Engineer: The target is cytidylate kinase from a Candidatus Lokiarchaeota archaeon: MNLVITIAGAHGTGKTTIGKKLSEHFGLQYNSAGQIFRKMAQEQDMTCSEFNEYACDNPEIDKDIDNRTKNLAKTGNVVLDGTLSAWLTHDISTINILFTTPLEIRIERIAERDKLDLDKAKEETLEREQLEKNRFKELYNINITDYSIYDIIINTHTFDINSIMNILITAIEEIKDNNDSNNK

The starting binder is a nanobody: QVQLQESGGGLEQPGGSLRLSCATSGVPFSSLNMGWYRQAPGKQRELVATFISGDEVEYADFVEGRFTISRDNAKNTVYLQMNGLRPEDTAVYYCHARFLRLATGLITHYWGQGTQVTVSS

Predicted starting complex, target first:
Amino acid sequence: MNLVITIAGAHGTGKTTIGKKLSEHFGLQYNSAGQIFRKMAQEQDMTCSEFNEYACDNPEIDKDIDNRTKNLAKTGNVVLDGTLSAWLTHDISTINILFTTPLEIRIERIAERDKLDLDKAKEETLEREQLEKNRFKELYNINITDYSIYDIIINTHTFDINSIMNILITAIEEIKDNNDSNNK
Amino acid sequence: QVQLQESGGGLEQPGGSLRLSCATSGVPFSSLNMGWYRQAPGKQRELVATFISGDEVEYADFVEGRFTISRDNAKNTVYLQMNGLRPEDTAVYYCHARFLRLATGLITHYWGQGTQVTVSS
């Protein structure tokens, strides 16, 4: 059975690090919507900034990103990193995972990563997350705070990275064993 | 290309009213988070009113309930109804839009050319 793992989480949850470790452990390809977007920009000989403006006039680009994500899921053996990934591929995904972290902890991590003072990081994080919530609702009719599509929700502040990996590897291996036994 | 076109500015007396409009093009209107800023001569550009989330709105303290932001999604237009105008409201008023690309998380800011509002002293 080919593995299709989706991961999601707000900025500052550490999901990308964990997603890459999962892909390494299971021998899977790691892909994100951002990587797909950057690849599309390269295909058009554009910078990401130029391509972002181009895509505003060409709404089919957003649909193309979604279609590429679905095609990666159909190929299988992939970790799909992105909030939409579970929603786009839930009919064929093996497991949909959500990472959470308390807001104040995420802001601290973002401030360190982006070399911002804490107040500026807070303002930018709150603004971005509200805009994301609105855009997902407007464009896809998805409430990103409805967690019912996720099979596992795990707090990345409560657990260290080794514990998270052990929990997730165990869950994924159990699904693989069931699917191999049942030809499901 | 995203374009923002303001209209509705002009000269008014204290206590009067004006309605500013900002028509958008070049991107689906639902993809934009819209607001109004103003800049008086010699001062920094400052927020007047903006949509934050859905229909949730933020107003600057100086508005004191006199202005109302609204929008018509069918016309791709955001409005600023300005009542109880004062001489200190004299400024160039700018339409502002934010666009978030979900794939990258990048926020781009767009500005109109501005429309002059003058309130006689």

What does the site look like?

Analyst: It is mostly helical. The nanobody's CDR3 lies between target residues Ala33, Gly34, Phe37, Asn52 and Asp62 on one side and a charge-rich helix, including Glu127, Leu131, Arg135 and Glu138, on the other. CDR1 reaches target Cys56 and Leu131, and CDR2 also meets that helix. Numbering is sequential along each chain, with no antibody scheme. All structures and binding outcomes here are computed, and none is measured.

Engineer: Is Asn33Tyr in the binder bad news for binding?

Analyst: No, good news: predicted binding rises. In CDR1, Asn33 rests against target Leu131. Tyrosine keeps that contact, extends to target Arg135 and hydrogen-bonds to Glu138, so its long ring and polar tip probably suit this partly greasy, partly charged surface. Nearby, binder Ser53 loses its hydrogen bonds, while the Gly54 backbone gains one to target Glu138. This mutant becomes the baseline.

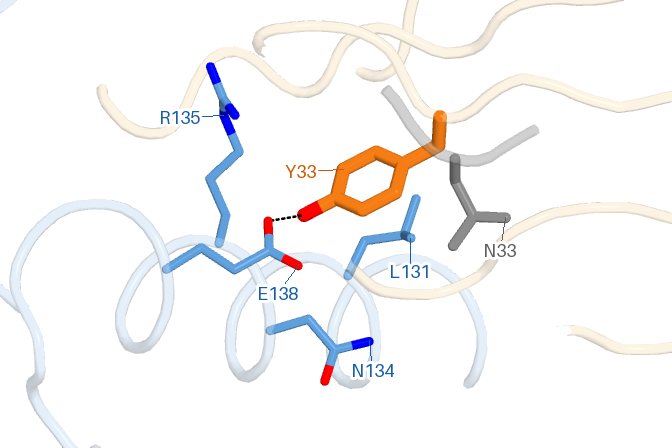
Asn33Tyr beside target Leu131, Arg135 and Glu138, with the old side chain gray, the new one orange and target residues blue. Each close-up shows one of several predicted models, with close polar atoms joined by dashes; only those that persist from model to model count as bonds in the text.

Engineer: Should I prioritize Ala103Pro when choosing binders to make?

Analyst: No, deprioritize it; predicted binding falls sharply. Ala103 in CDR3 touches target Ala33 and forms a backbone-to-backbone hydrogen bond with Gly34. The mutant has no reliable modelled placement, but proline lacks an amide hydrogen and restricts the backbone, either of which could disrupt that pairing.

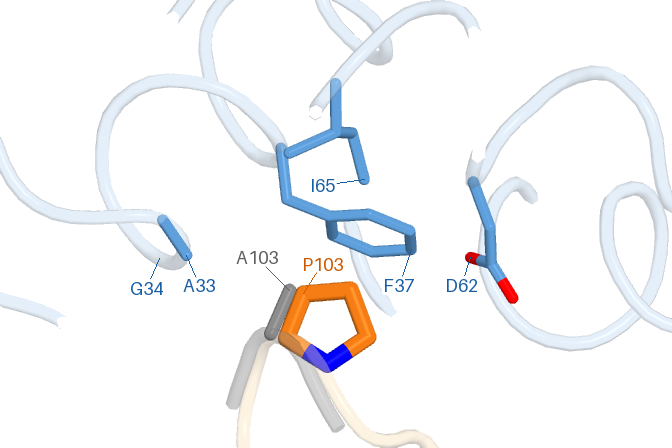
Ala103Pro with target Ala33, Gly34 and Phe37.

Engineer: Sort Val27Leu + Leu102Phe: stronger binder, weaker binder or no change?

Analyst: Much weaker, by prediction. Val27 in CDR1 contacts target Cys56, and Leu102 in CDR3 nestles among target Glu132, Arg135 and Phe136. A rigid ring might crowd that space, but the mutant's position is uncertain, and neither substitution can be blamed alone.

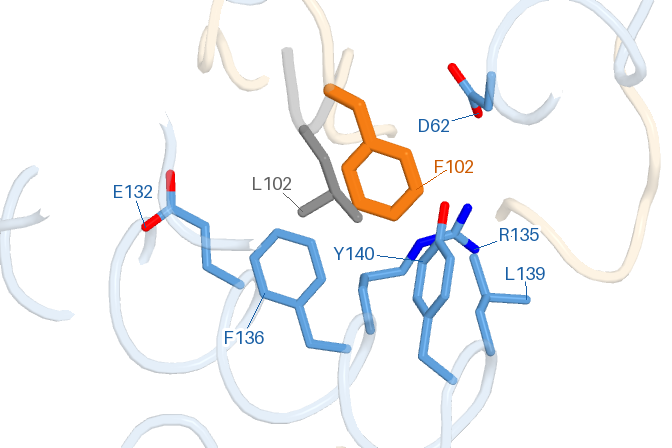
Leu102Phe among target Glu132, Arg135 and Phe136.

Engineer: Would ordering Tyr110Arg give me a better binder?

Analyst: No, a worse one is expected. Tyr110 in CDR3 only grazes target Glu53 and Cys56. Arginine makes a salt bridge to Glu53, while Cys56 exchanges its contact with binder Val27 for one with Thr108. The new charge pair may not repay that rearrangement.

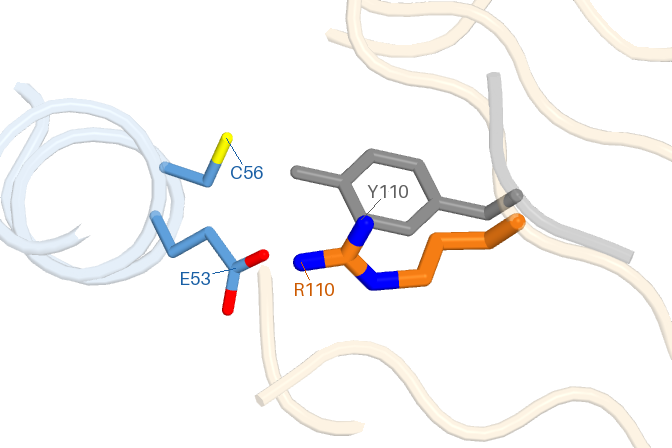
Tyr110Arg near target Glu53 and Cys56.

Engineer: Real talk, is Arg98Gln bad news?

Analyst: Yes, predicted binding suffers badly. Arg98 in CDR3 forms a salt bridge with target Glu127 and leans on Leu131. Glutamine is shorter and neutral, so losing the charge pair is a likely cause, though there is no dependable mutant structure to confirm it.

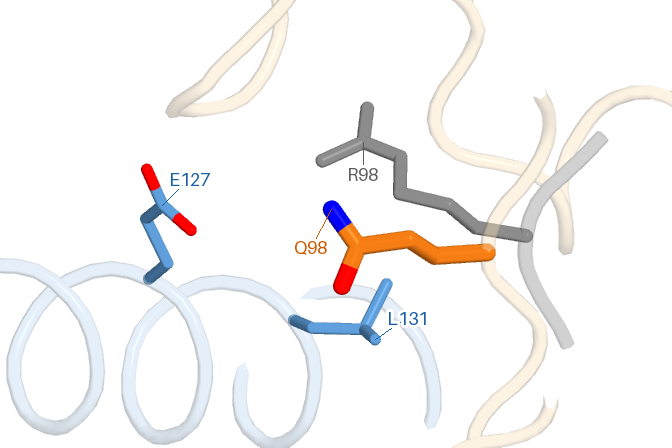
Arg98Gln with target Glu127 and Leu131.

Engineer: Does Val27Ile deserve priority?

Analyst: Yes, computed binding rises, and it joins the baseline. Both side chains contact target Cys56, so the contacts alone don't explain the gain. Isoleucine keeps valine's branching near the backbone and adds a carbon, perhaps fitting more snugly.

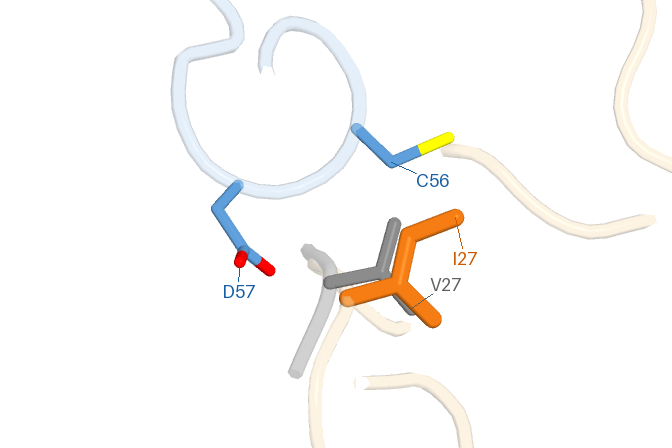
Val27Ile beside target Cys56 and Asp57.

Engineer: Which bin for Tyr33Trp + Gly105Pro: stronger, weaker or unchanged?

Analyst: Far weaker in the prediction, with no trustworthy bound arrangement. Tryptophan removes the hydroxyl of binder Tyr33, a hydrogen-bond partner of target Glu138. Proline stiffens CDR3 where Gly105 skims target Arg128 and Glu132. Either substitution, or both, could be responsible.

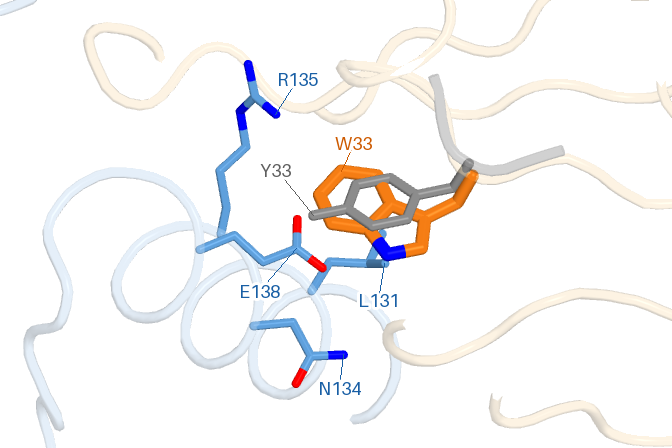
Tyr33Trp with target Leu131, Arg135 and Glu138.

Engineer: Would His109Arg give me a better binder than I have now?

Analyst: Yes, a better predicted binder, and the new baseline. His109 in CDR3 hardly reaches target Glu127, whereas arginine forms a salt bridge with it. Greater length and a dependable positive charge appear to suit this carboxylate, which also pairs with binder Arg98.

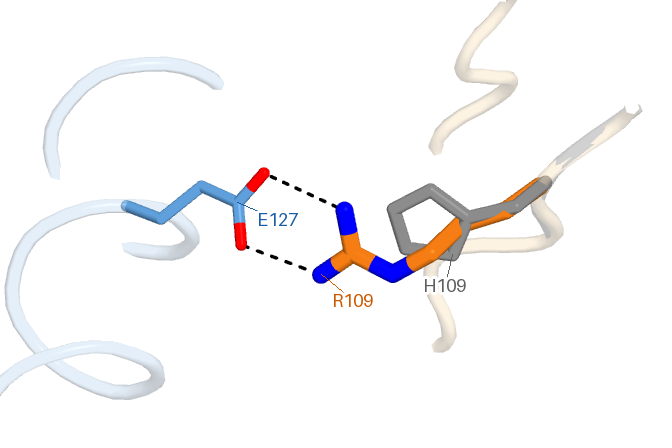
His109Arg beside target Glu127.

Engineer: Is Arg101His bad news for binding?

Analyst: Yes, modelled binding suffers. Arg101 in CDR3 lies against target Phe37 and Ala55, hydrogen-bonds to Asn52 and the Ala55 backbone, and forms a salt bridge with Asp62. Histidine merely touches Asn52. It seems too short, and too seldom charged, to do the same job.

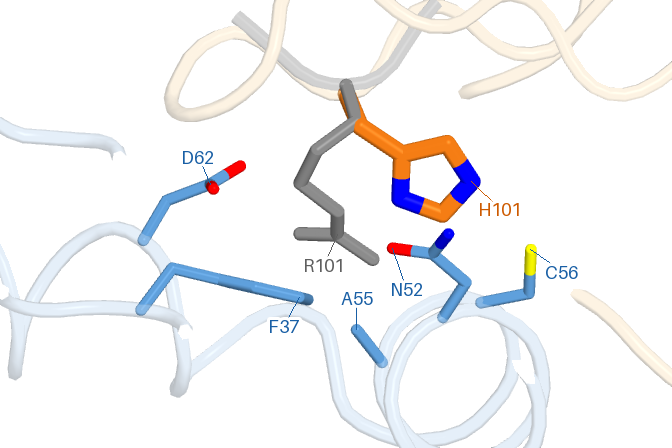
Arg101His among target Phe37, Asn52, Ala55 and Asp62.

Engineer: Should I prioritize Pro28Glu?

Analyst: No particular reason; predicted binding is about the same. Pro28 in CDR1 brushes target Cys56. Glutamate forms a backbone hydrogen bond there, and the binder's Ile27 backbone gains one to target Asp57. Losing proline's rigidity may offset those bonds. The baseline keeps proline.

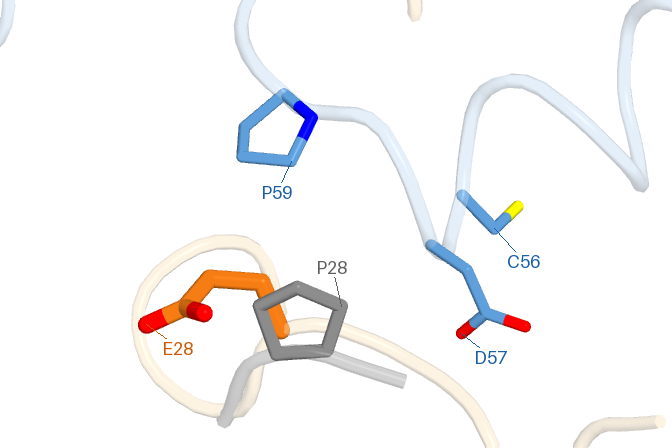
Pro28Glu near target Cys56, Asp57 and Pro59.

Engineer: Sort Gly105Ser + Arg109His into stronger, weaker or no change.

Analyst: Weaker, as computed. Serine adds a backbone hydrogen bond to target Arg128 and a hydrogen bond to Glu132, but histidine gives up the salt bridge to target Glu127. Since His109Arg helps on its own, reversing it probably contributes. Serine's separate effect is unknown.

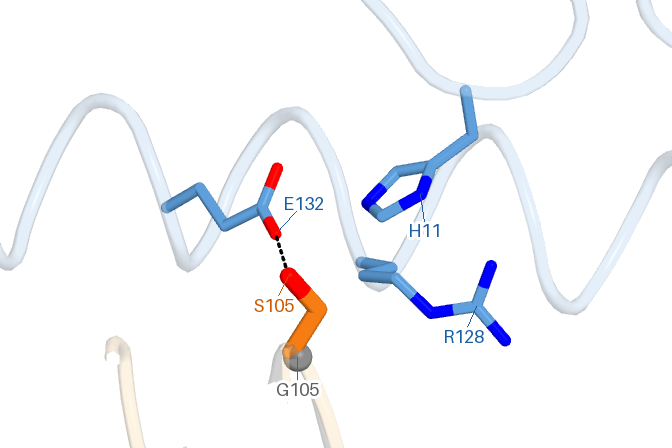
Gly105Ser with target His11, Arg128 and Glu132.

Engineer: Would ordering Ser31Asp get me a better binder?

Analyst: No, an equivalent one is predicted, so the baseline stands. Ser31 in CDR1 has only slight contact with target Arg135, and aspartate settles against it in a salt bridge. The cost of stripping water from both charges may cancel the attraction.

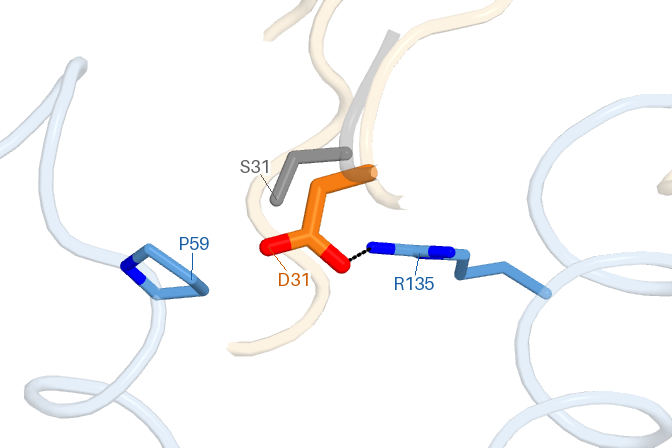
Ser31Asp near target Pro59 and Arg135.

Engineer: Frankly, is Ile107Tyr bad news?

Analyst: Yes, expected binding drops steeply. Ile107 in CDR3 sits against target Glu127 and Arg128. Tyrosine hydrogen-bonds to Glu127 and contacts Arg128 and Leu131, but binder Ala103 loses its hold on target Ala33 and Gly34. The larger ring apparently shifts the loop, gaining locally at the expense of the backbone pairing.

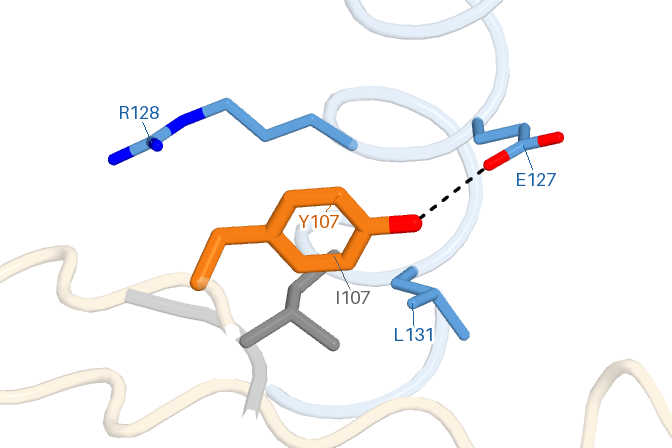
Ile107Tyr beside target Glu127, Arg128 and Leu131.

Engineer: Should Gly105Phe be high on my list?

Analyst: No, move it down; predicted binding falls a long way. Where glycine makes little contact, phenylalanine reaches target His11 and Glu132. However, binder Leu102 loses target Glu132, and binder Ile107 loses target Glu127. The loop may need glycine's small size or flexibility to seat these neighbors.

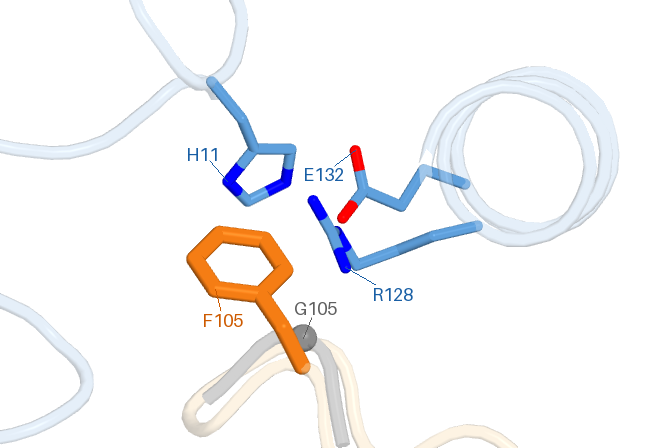
Gly105Phe with target His11, Arg128 and Glu132.

Engineer: Where does Arg101Lys + Thr104Ser go: stronger, weaker or unchanged?

Analyst: Weaker, according to the prediction. Lysine keeps the salt bridge to target Asp62 and contact with Phe37, but loses the hydrogen bonds to Asn52 and Ala55. Binder Ser104, like threonine, touches target Phe37, and it adds a hydrogen bond to Asn52. Charge alone may not replace arginine's branched hydrogen-bonding tip, though the pair leaves the cause unresolved.

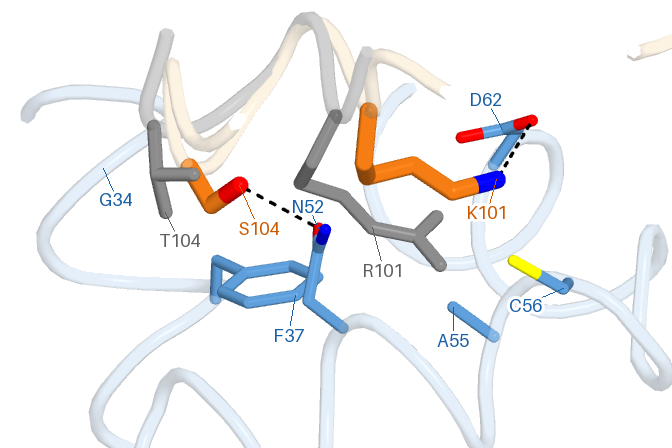
Arg101Lys + Thr104Ser among target Phe37, Asn52, Ala55 and Asp62.

Engineer: Would ordering Pro28Ser + Gly54Arg improve on what I have?

Analyst: Yes, a better binder is predicted, and both enter the baseline. Binder position 28 trades a glancing contact with target Cys56 for a backbone hydrogen bond to Asp57. In CDR2, Arg54 keeps glycine's backbone bond to target Glu138 and now also lies against that residue, although it approaches the like charge of target Arg135. The additions seem to outweigh any repulsion, but neither substitution can take sole credit.

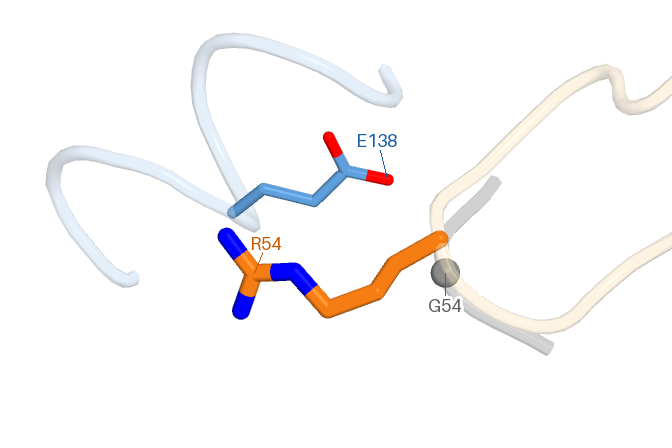
Gly54Arg beside target Glu138.

Engineer: Is Ala103Ile bad news for binding?

Analyst: Yes, computed binding suffers. Isoleucine keeps contact with target Ala33 and reaches Phe37 and Ile65, yet the backbone hydrogen bond to target Gly34 disappears. Together with the proline mutant, this suggests that a close backbone approach matters more here than extra hydrophobic surface.

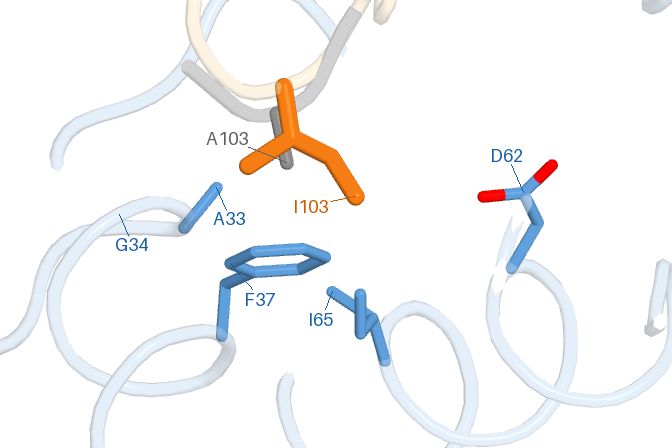
Ala103Ile with target Ala33, Gly34, Phe37 and Ile65.

Engineer: Which design comes out best overall?

Analyst: Val27Ile + Pro28Ser + Asn33Tyr + Gly54Arg + His109Arg, which has a confidently modelled interface and far better predicted binding than the start: QVQLQESGGGLEQPGGSLRLSCATSGISFSSLYMGWYRQAPGKQRELVATFISRDEVEYADFVEGRFTISRDNAKNTVYLQMNGLRPEDTAVYYCHARFLRLATGLITRYWGQGTQVTVSS

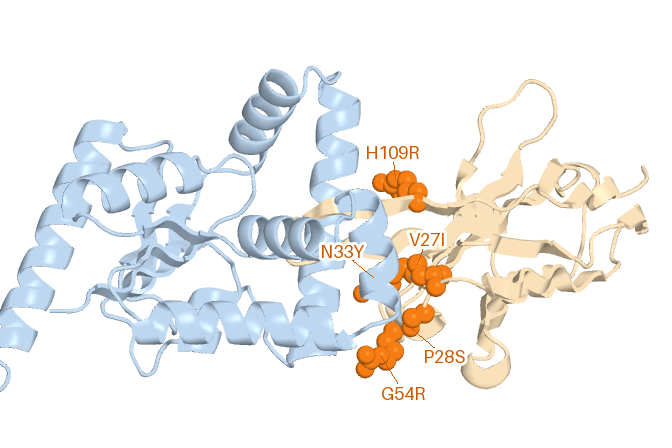
The final complex, with the target pale blue, the binder pale orange and side chains that differ from the start as orange spheres.

Engineer: So what does this target want from a binder?

Analyst: The predictions favor a CDR3 with arginines facing the target's acids: binder Arg98 and Arg109 at Glu127, and binder Arg101 at Asp62, where it also hydrogen-bonds to target Asn52. They favor a small Ala103 for backbone pairing with target Gly34, and keeping binder Leu102, Gly105 and Ile107 along the charged helix.

In CDR1, they favor isoleucine at 27 against target Cys56 and tyrosine at 33 spanning target Leu131, Arg135 and Glu138. Binder Ser28 and Arg54 are supported as a pair.

They argue against proline or bulk at binder position 103, aromatic rings at 105 or 107, and shortening those CDR3 arginines. An added salt bridge, as at binder position 31 or 110, does not guarantee a predicted gain, so weigh each new contact against what it displaces.